Biochemist: The target is large ribosomal subunit protein bL21, possibly just one domain of it: MYAIIKTGGKQIKVEEGQTVYIEKLAAEAGETVTFEDVLFVGGDNVKVGNPTVEGATVTAKVEKQGRAKKITVFRYKPKKNVHKKQGHRQPYTKVTIEKINA

The starting binder is a nanobody, numbered sequentially along its chain: DVQLVESGGGLVQAGGSLRVSCAASGRTDSILSEGWFRQAPGKEREFVAAIDFRRRILYYADSVKGRFTISRDSAKNTVYLQMNSLKPEDTAVYYCAAQVQESSYTVASEGRWDYWGQGTQVTVSS

Backbone model:
């Protein structure tokens, strides 16, 4: 059984026991979070959301908060020839999927 | 402005259940999240649970995980905390809090929360 959840403007396929990296959540390591934005549940009993699967949730444990590797962002403005160089590290939350409640 | 009023506290025996409620009024459309904190006698106030309205994420402290459930009735502007398998160490004043501004604080940080209720007493006897 798997689910597709929406978080951080992204759709993420998840399975129980899986570790995933998602947008930063307002949680500390060791805390449990529950996602209510479940768009689809797949496997033996398929459930399709409209837009979400009513009553479905995904529970996960926060393993850590982190930042992705540094990236360089360029932005060009033809009139000004401006380089906007940003050392940006995308924040993320590492979670382990504990249960898909469908 | 946002006003929060807790209710539903009381005395319950260990192993029992209780549901506390937080009714919000005022500019409720500005609320991003609501949470529950608790303060036992002689201890600092600690995080219990929170619900993020827009992202539809629920948060729980480890000490209440699997026993407490936070939920929302948006039609009534009311957030509930269903407390099951209660223990004497759950005895505390339970406070509702609301976030109306974006914040870099975690849900466990009191600085994230812009408005607070007056609290409701929950007492769990042996």
């Amino acid at each position: 059984m798997y689910a597709i959840i929406k978080t951080g403007g992204k759709q993420i396929k998840v399975e129980e026991g899986q570790t995933v990296y998602i947008e930063k959540l307002a949680a500390e390591a060791g805390e449990t979070v529950t996602f209510e934005d479940v768009l689809f549940v797949g496997g033996d009993n398929v459930k399709v959301g409209n837009p979400t699967v009513e009553g479905a949730t995904v529970t996960a444990k926060v393993e850590k908060q982190g930042r992705a590797k540094k990236i360089t962002v360029f932005r060009y403005k033809p009139k000004k020839n401006v380089h906007k160089k940003q050392g940006h590290r995308q924040p993320y939350t590492k979670v382990t999927i504990e249960k898909i409640n469908a | 402005d946002v006003q929060l009023v807790e209710s539903g506290g009381g005395l319950v025996q260990a192993g029992g259940s209780l549901r506390v409620s937080c009714a919000a009024s005022g500019r409720t459309d500005s609320i991003l999240s609501e949470g529950w904190f608790r303060q036992a006698p002689g201890k600092e106030r600690e995080f219990v649970a929170a619900i993020d309205f827009r992202r539809r994420i629920l948060y729980y402290a480890d000490s209440v995980k699997g026993r407490f459930t936070i939920s929302r009735d948006s039609a009534k502007n009311t957030v509930y905390l269903q407390m099951n398998s209660l223990k004497p160490e759950d005895t505390a004043v339970y406070y509702c809090a609301a976030q109306v501004q974006e914040s870099s604080y975690t849900v466990a940080s009191e600085g994230r929360w812009d408005y607070w209720g007056q609290g409701t007493q929950v007492t769990v006897s042996s």

Structural biologist: Structures and binding outcomes alike are computed here, and none is measured.

Biochemist: Might the R56K variant, in the binder's CDR2 loop, be expected to bind more poorly?

Structural biologist: No, binding should be similar. Lysine keeps the backbone hydrogen bond to target E36 and still touches D37, but loses arginine's salt bridge with D37. Binder R55 and Y59 gain hydrogen bonds, which may compensate. The starting design remains the running best.

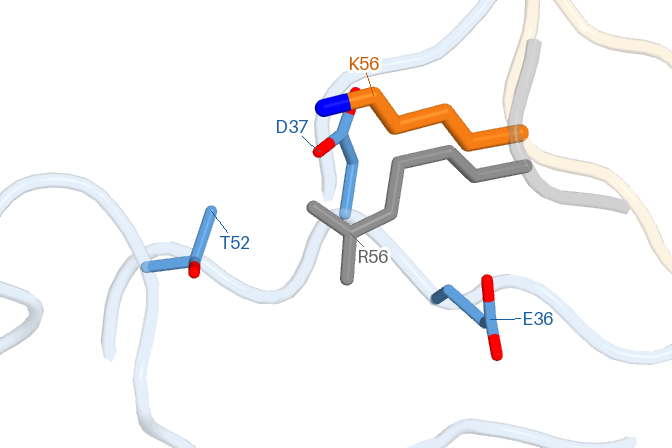
R56K beside target E36 and D37, with the old side chain gray, the new one orange and target residues blue. Only one of the repeated predictions is pictured each time, with dashes for its possible hydrogen bonds; the text counts only contacts that most of the models share.

Biochemist: Does the variant with R56Y, L58R and, in CDR3, V107W retain, exceed or fall short of the running best's binding?

Structural biologist: It falls far short in the prediction, with no reliable placement on the target. Originally, binder L58 lies against target T34 and E36, and V107 makes a backbone hydrogen bond to A26. Larger side chains may crowd these close approaches, but no single mutation can be blamed.

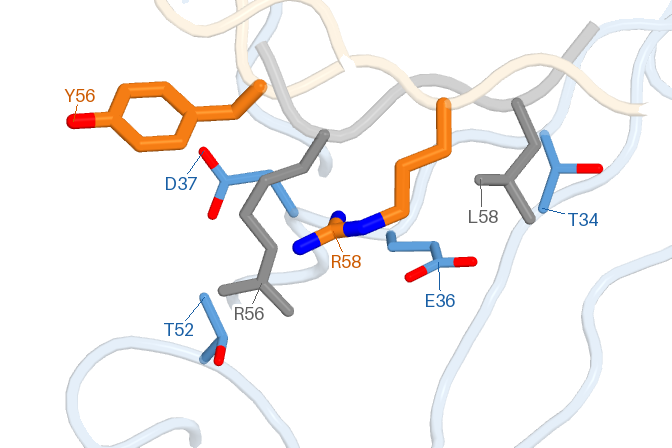
R56Y and L58R near target T34, E36 and D37.

Biochemist: Explain what I57F, Y59A and T106K together do to binding.

Structural biologist: They greatly impair predicted binding, leaving the docking uncertain. In the running best, binder I57 touches target F35, Y59 covers A26, A27 and V33, and T106 in CDR3 meets A26 through E28. Stripping away the tyrosine ring could expose a nonpolar patch, though either companion mutation might also hurt.

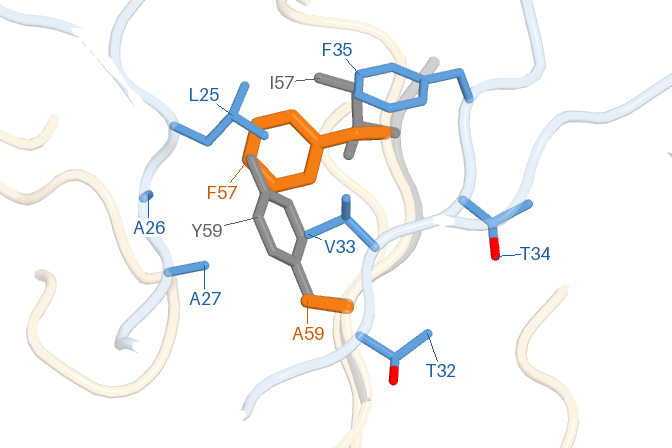
I57F and Y59A, overlaid on the earlier design's pose, near target A26, A27, V33 and F35.

Biochemist: Might R56K with Y59W and R112V be expected to weaken binding?

Structural biologist: Yes, poorer binding is expected, and the complex is unsettled. R56K alone is tolerated, so suspicion falls on the others or the combination. Tryptophan may be too large for tyrosine's place over target A26, A27 and V33, while valine replaces a CDR3 arginine that only grazes A26.

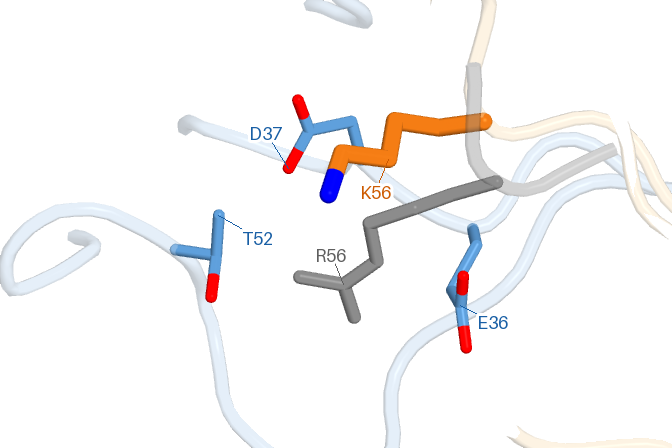
R56K beside target E36 and D37.

Biochemist: How does the variant with R56I, Y59M and T106L compare with the running best?

Structural biologist: Its predicted binding falls short, and no dependable arrangement emerges. Nonpolar side chains replace the binder's arginine beside acidic target E36 and D37, its ring over V33 and its small threonine near E28. That could be a poor match for a partly charged surface, but the effects cannot be separated.

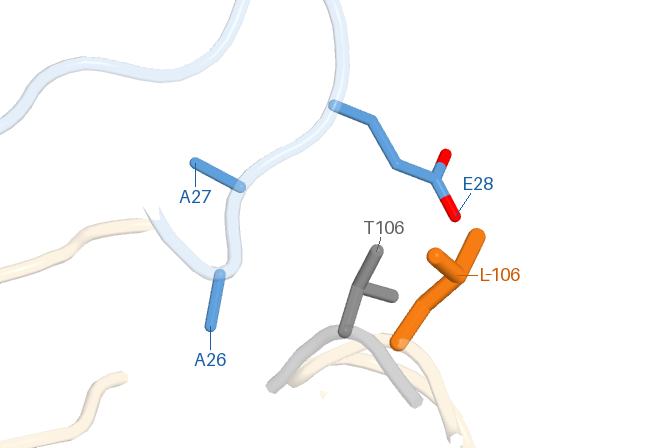
T106L, overlaid on the earlier design's pose, beside target A26, A27 and E28.

Biochemist: What does I57L do to binding?

Structural biologist: It leaves predicted binding about unchanged. Leucine rests against target F35 just as isoleucine does. Both are nonpolar and equal in size, so this spot apparently tolerates a shift in branching. The starting design stays the running best.

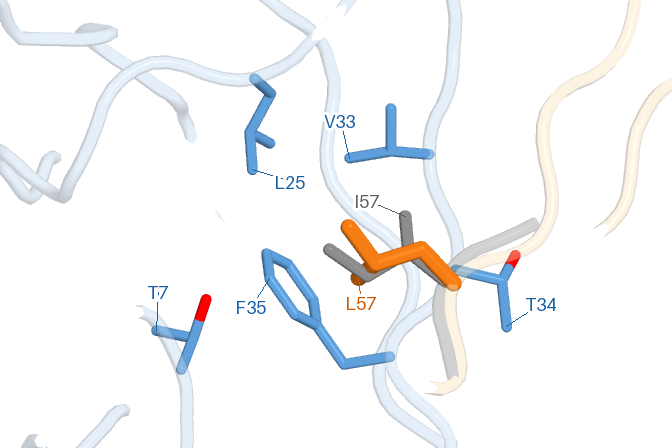
I57L among target L25, V33 and F35.

Biochemist: Might the R112I variant be expected to bind more poorly?

Structural biologist: Yes, it should, and its position on the target becomes doubtful. Binder R112 merely brushes target A26, so direct contacts do not explain this. The arginine may help shape CDR3, which would also fit the loss in the variant containing R112V.

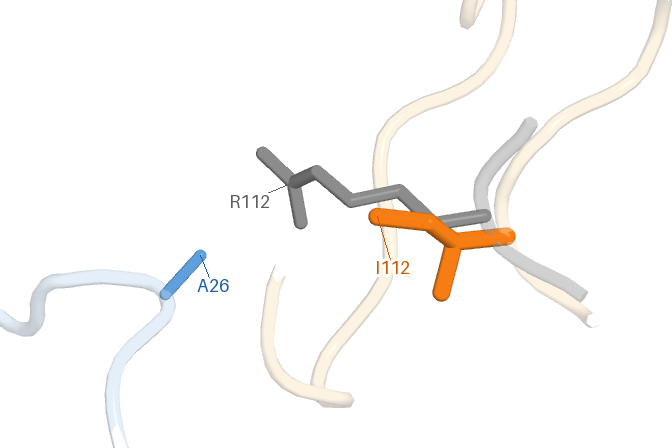
R112I near target A26.

Biochemist: Does R56H retain, exceed or fall short of the running best's binding?

Structural biologist: It exceeds it in the prediction and is carried forward. Histidine keeps the backbone hydrogen bond to target E36 and lies against E36 and D37, without the salt bridge. Binder R54 gains a salt bridge to target E23, while R55 and Y59 gain hydrogen bonds to T7 and A26, respectively. The compact ring may let CDR2 settle more favorably, although binder K65 loses some contact with target T32.

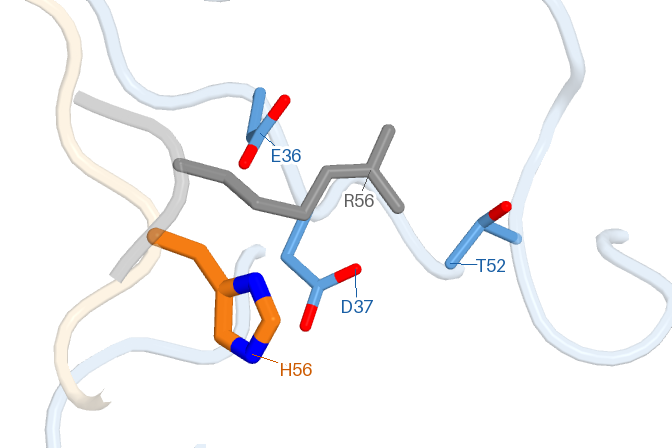
R56H beside target E36 and D37.

Biochemist: Explain what Y59I does on that background.

Structural biologist: It enhances predicted binding and joins R56H in the running best. Tyrosine touches target A26, A27 and V33 and hydrogen-bonds to the A26 backbone, whereas isoleucine touches A27 and E31. The binder's framework gains contacts, F47 with target E31, and Y60 and K65 with T32, while R54 and R55 lose their salt bridges to target E23. The smaller side chain seems to shift the grip toward the framework.

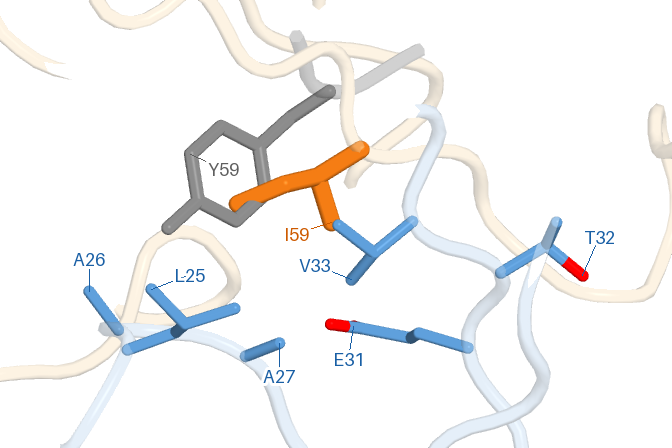
Y59I near target A26, A27, E31 and V33.

Biochemist: Might R55L, in CDR2, be expected to weaken binding?

Structural biologist: Yes, much poorer binding is expected, with no trustworthy docking. In the running best, binder R55 only skims target K24, L25 and D37, so its contacts hardly explain a loss this large.

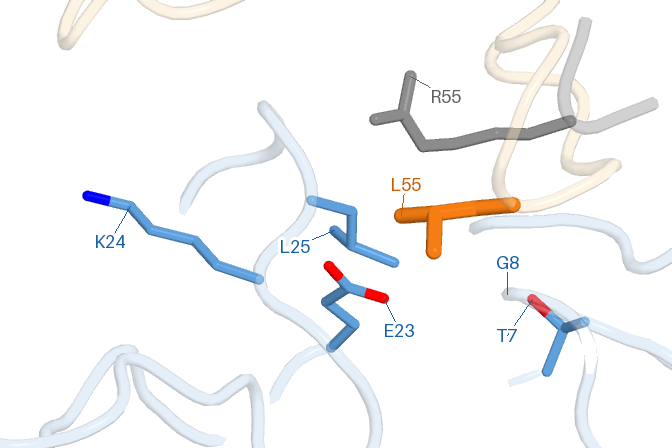
R55L near target E23, K24 and L25.

Biochemist: Where does R55L together with the CDR3 mutations E102Y and S104D stand against the running best?

Structural biologist: It is predicted to fall far short. Binder L55 makes a backbone hydrogen bond to target T7 and touches E23 and L25. D104 forms a salt bridge with target K24, where serine has no steady contact, and position 102 has none before or after. However, binder I59 trades target A27 and E31 for V33, and binder F47 loses E31. The new contacts may not repay that disturbance.

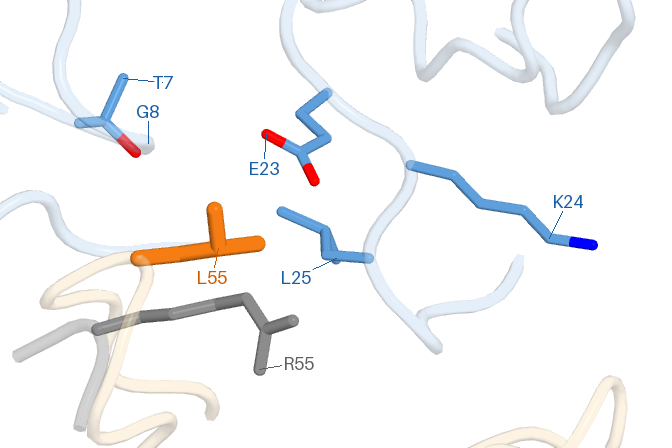
R55L beside target T7, E23 and L25.

Biochemist: What does L58G do to binding?

Structural biologist: It greatly impairs predicted binding. Glycine keeps the backbone hydrogen bond to target T34 but loses leucine's side-chain contact with T34 and E36, and neighboring binder I57 loses target V33. Backbone pairing alone seems insufficient, and glycine's flexibility may also loosen this stretch.

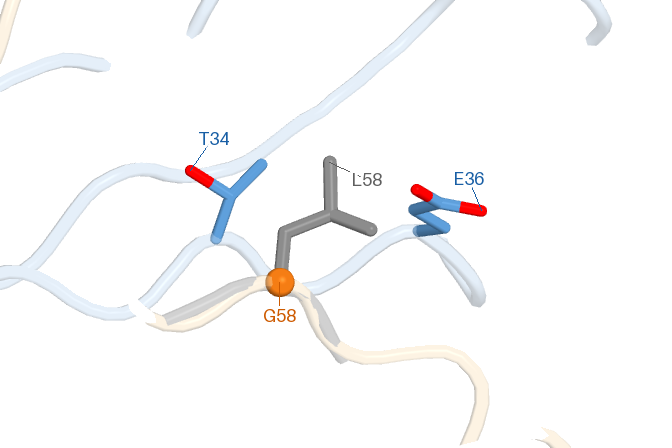
L58G beside target T34 and E36.

Biochemist: Might the variant with R55L, I59Y and E102Y be expected to bind more poorly?

Structural biologist: No, it should bind better, and it becomes the running best. The restored tyrosine again covers target A26, A27 and V33 and hydrogen-bonds to the A26 backbone. Binder L55 touches target E23 and makes a backbone hydrogen bond to T7, while Y102 has no steady contact. Binder R54 regains its salt bridge to target E23, and H56 adds a hydrogen bond to E36, as framework contacts with E31 and T32 are lost. Since R55L fares badly alongside I59, it may need the tyrosine's grip, but no mutation earns sole credit.

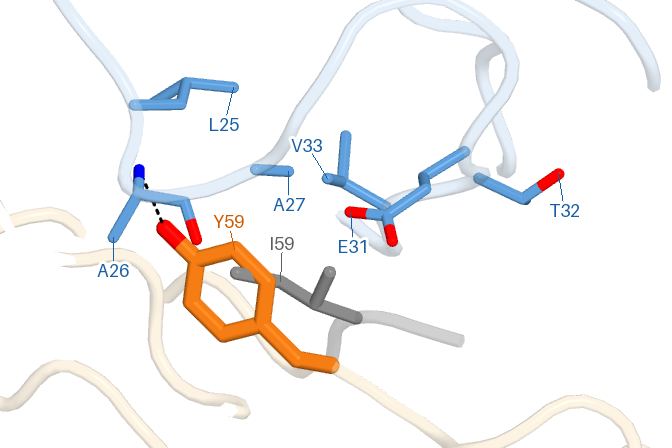
I59Y near target A26, A27, E31 and V33.

Biochemist: Does L58A retain, exceed or fall short of that design's binding?

Structural biologist: It falls far short in the prediction, and the binder finds no convincing placement. Alanine's methyl group probably cannot span target T34 and E36 as leucine does. Alanine is less flexible than glycine, so their shared loss points toward the missing side-chain bulk.

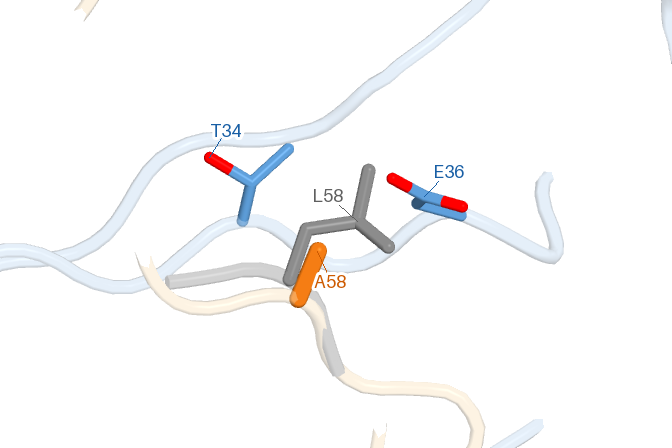
L58A beside target T34 and E36.

Biochemist: Explain what Y59V, Y105R and V107A together do to binding.

Structural biologist: They greatly impair predicted binding and leave the complex ill defined. All three binder positions meet target A26: Y59 through its ring and a hydrogen bond, Y105 only lightly, and V107 through its backbone. Changing them together may dismantle the site around that residue, though their individual shares are unknown.

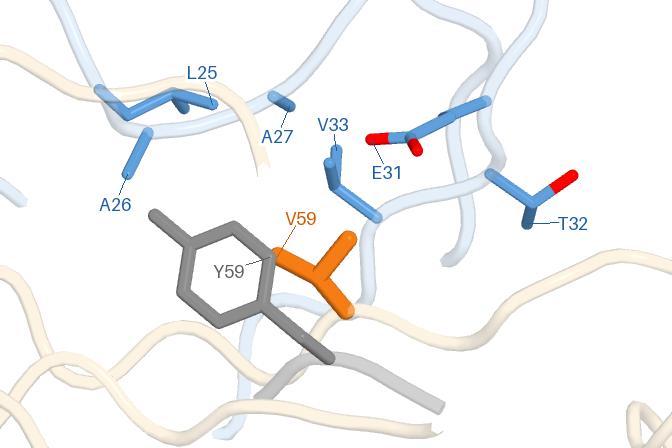
Y59V near target A26, A27 and V33.

Biochemist: Might the L58E variant be expected to bind more poorly?

Structural biologist: Yes, far poorer binding is expected, with no reliable docking. Glutamate puts a negative charge where leucine lies against target T34 and E36. Losing nonpolar contact and repelling E36 could both contribute.

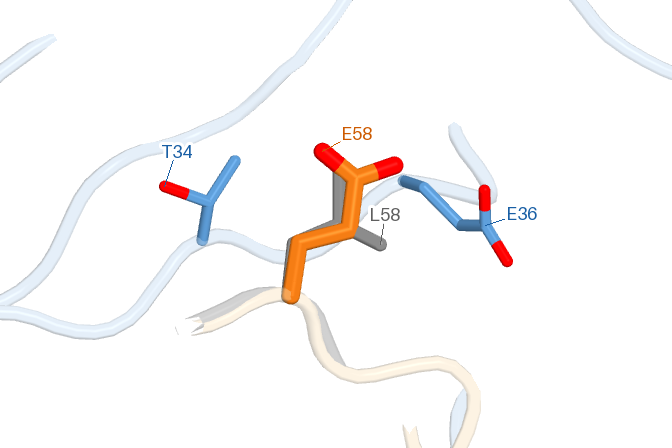
L58E, overlaid on the earlier design's pose, beside target T34 and E36.

Biochemist: How does the variant with L55E, L58I and T106D compare with the running best?

Structural biologist: Its predicted binding falls far short, and its placement is uncertain. Binder L55 touches target E23 and T106 touches E28, so both new acids risk repulsion. Isoleucine may also fit T34 and E36 less well than leucine, but this variant cannot distinguish those causes.

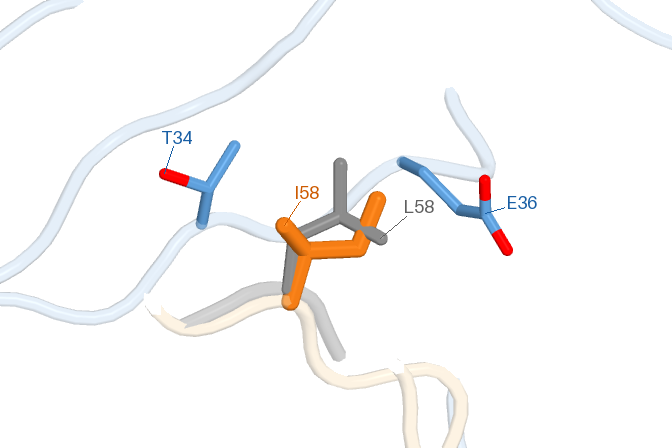
L58I, overlaid on the earlier design's pose, beside target T34 and E36.

Biochemist: Which design is best overall?

Structural biologist: The one carrying R55L, R56H and E102Y, with position 59 back to tyrosine. Its interface is confidently modelled, and it is predicted to bind far better than the start: DVQLVESGGGLVQAGGSLRVSCAASGRTDSILSEGWFRQAPGKEREFVAAIDFRLHILYYADSVKGRFTISRDSAKNTVYLQMNSLKPEDTAVYYCAAQVQYSSYTVASEGRWDYWGQGTQVTVSS

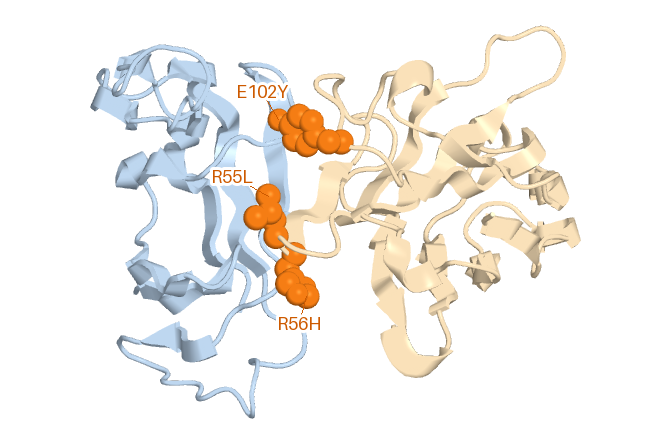
The whole final complex, with the target pale blue, the binder pale orange and side chains that differ from the start as orange spheres.

Biochemist: What does this target want from a binder?

Structural biologist: The predictions favor a CDR2 that pairs backbone to backbone with target T34 and E36, through binder positions 58 and 56. Leucine is the clear preference at 58. Histidine is favored at 56, where a salt bridge to target D37 appears dispensable. Position 57 suits isoleucine, against target L25, V33 and F35, and leucine is tolerated there.

At binder position 59, tyrosine covers target A26, A27 and V33, while isoleucine works with a different set of contacts. Leucine at 55 is favored only in the company of Y59 and Y102, with R54 supplying a positive charge opposite target E23. In CDR3, T106 and V107 hold the target's loop from A26 to E28.

The predictions argue against shrinking binder L58 or making it acidic, against R55L alongside I59, and against a branched nonpolar replacement for R112, despite its slight contact. More tentatively, they discourage acids facing target E23 and E28, and changing several residues around target A26 at once.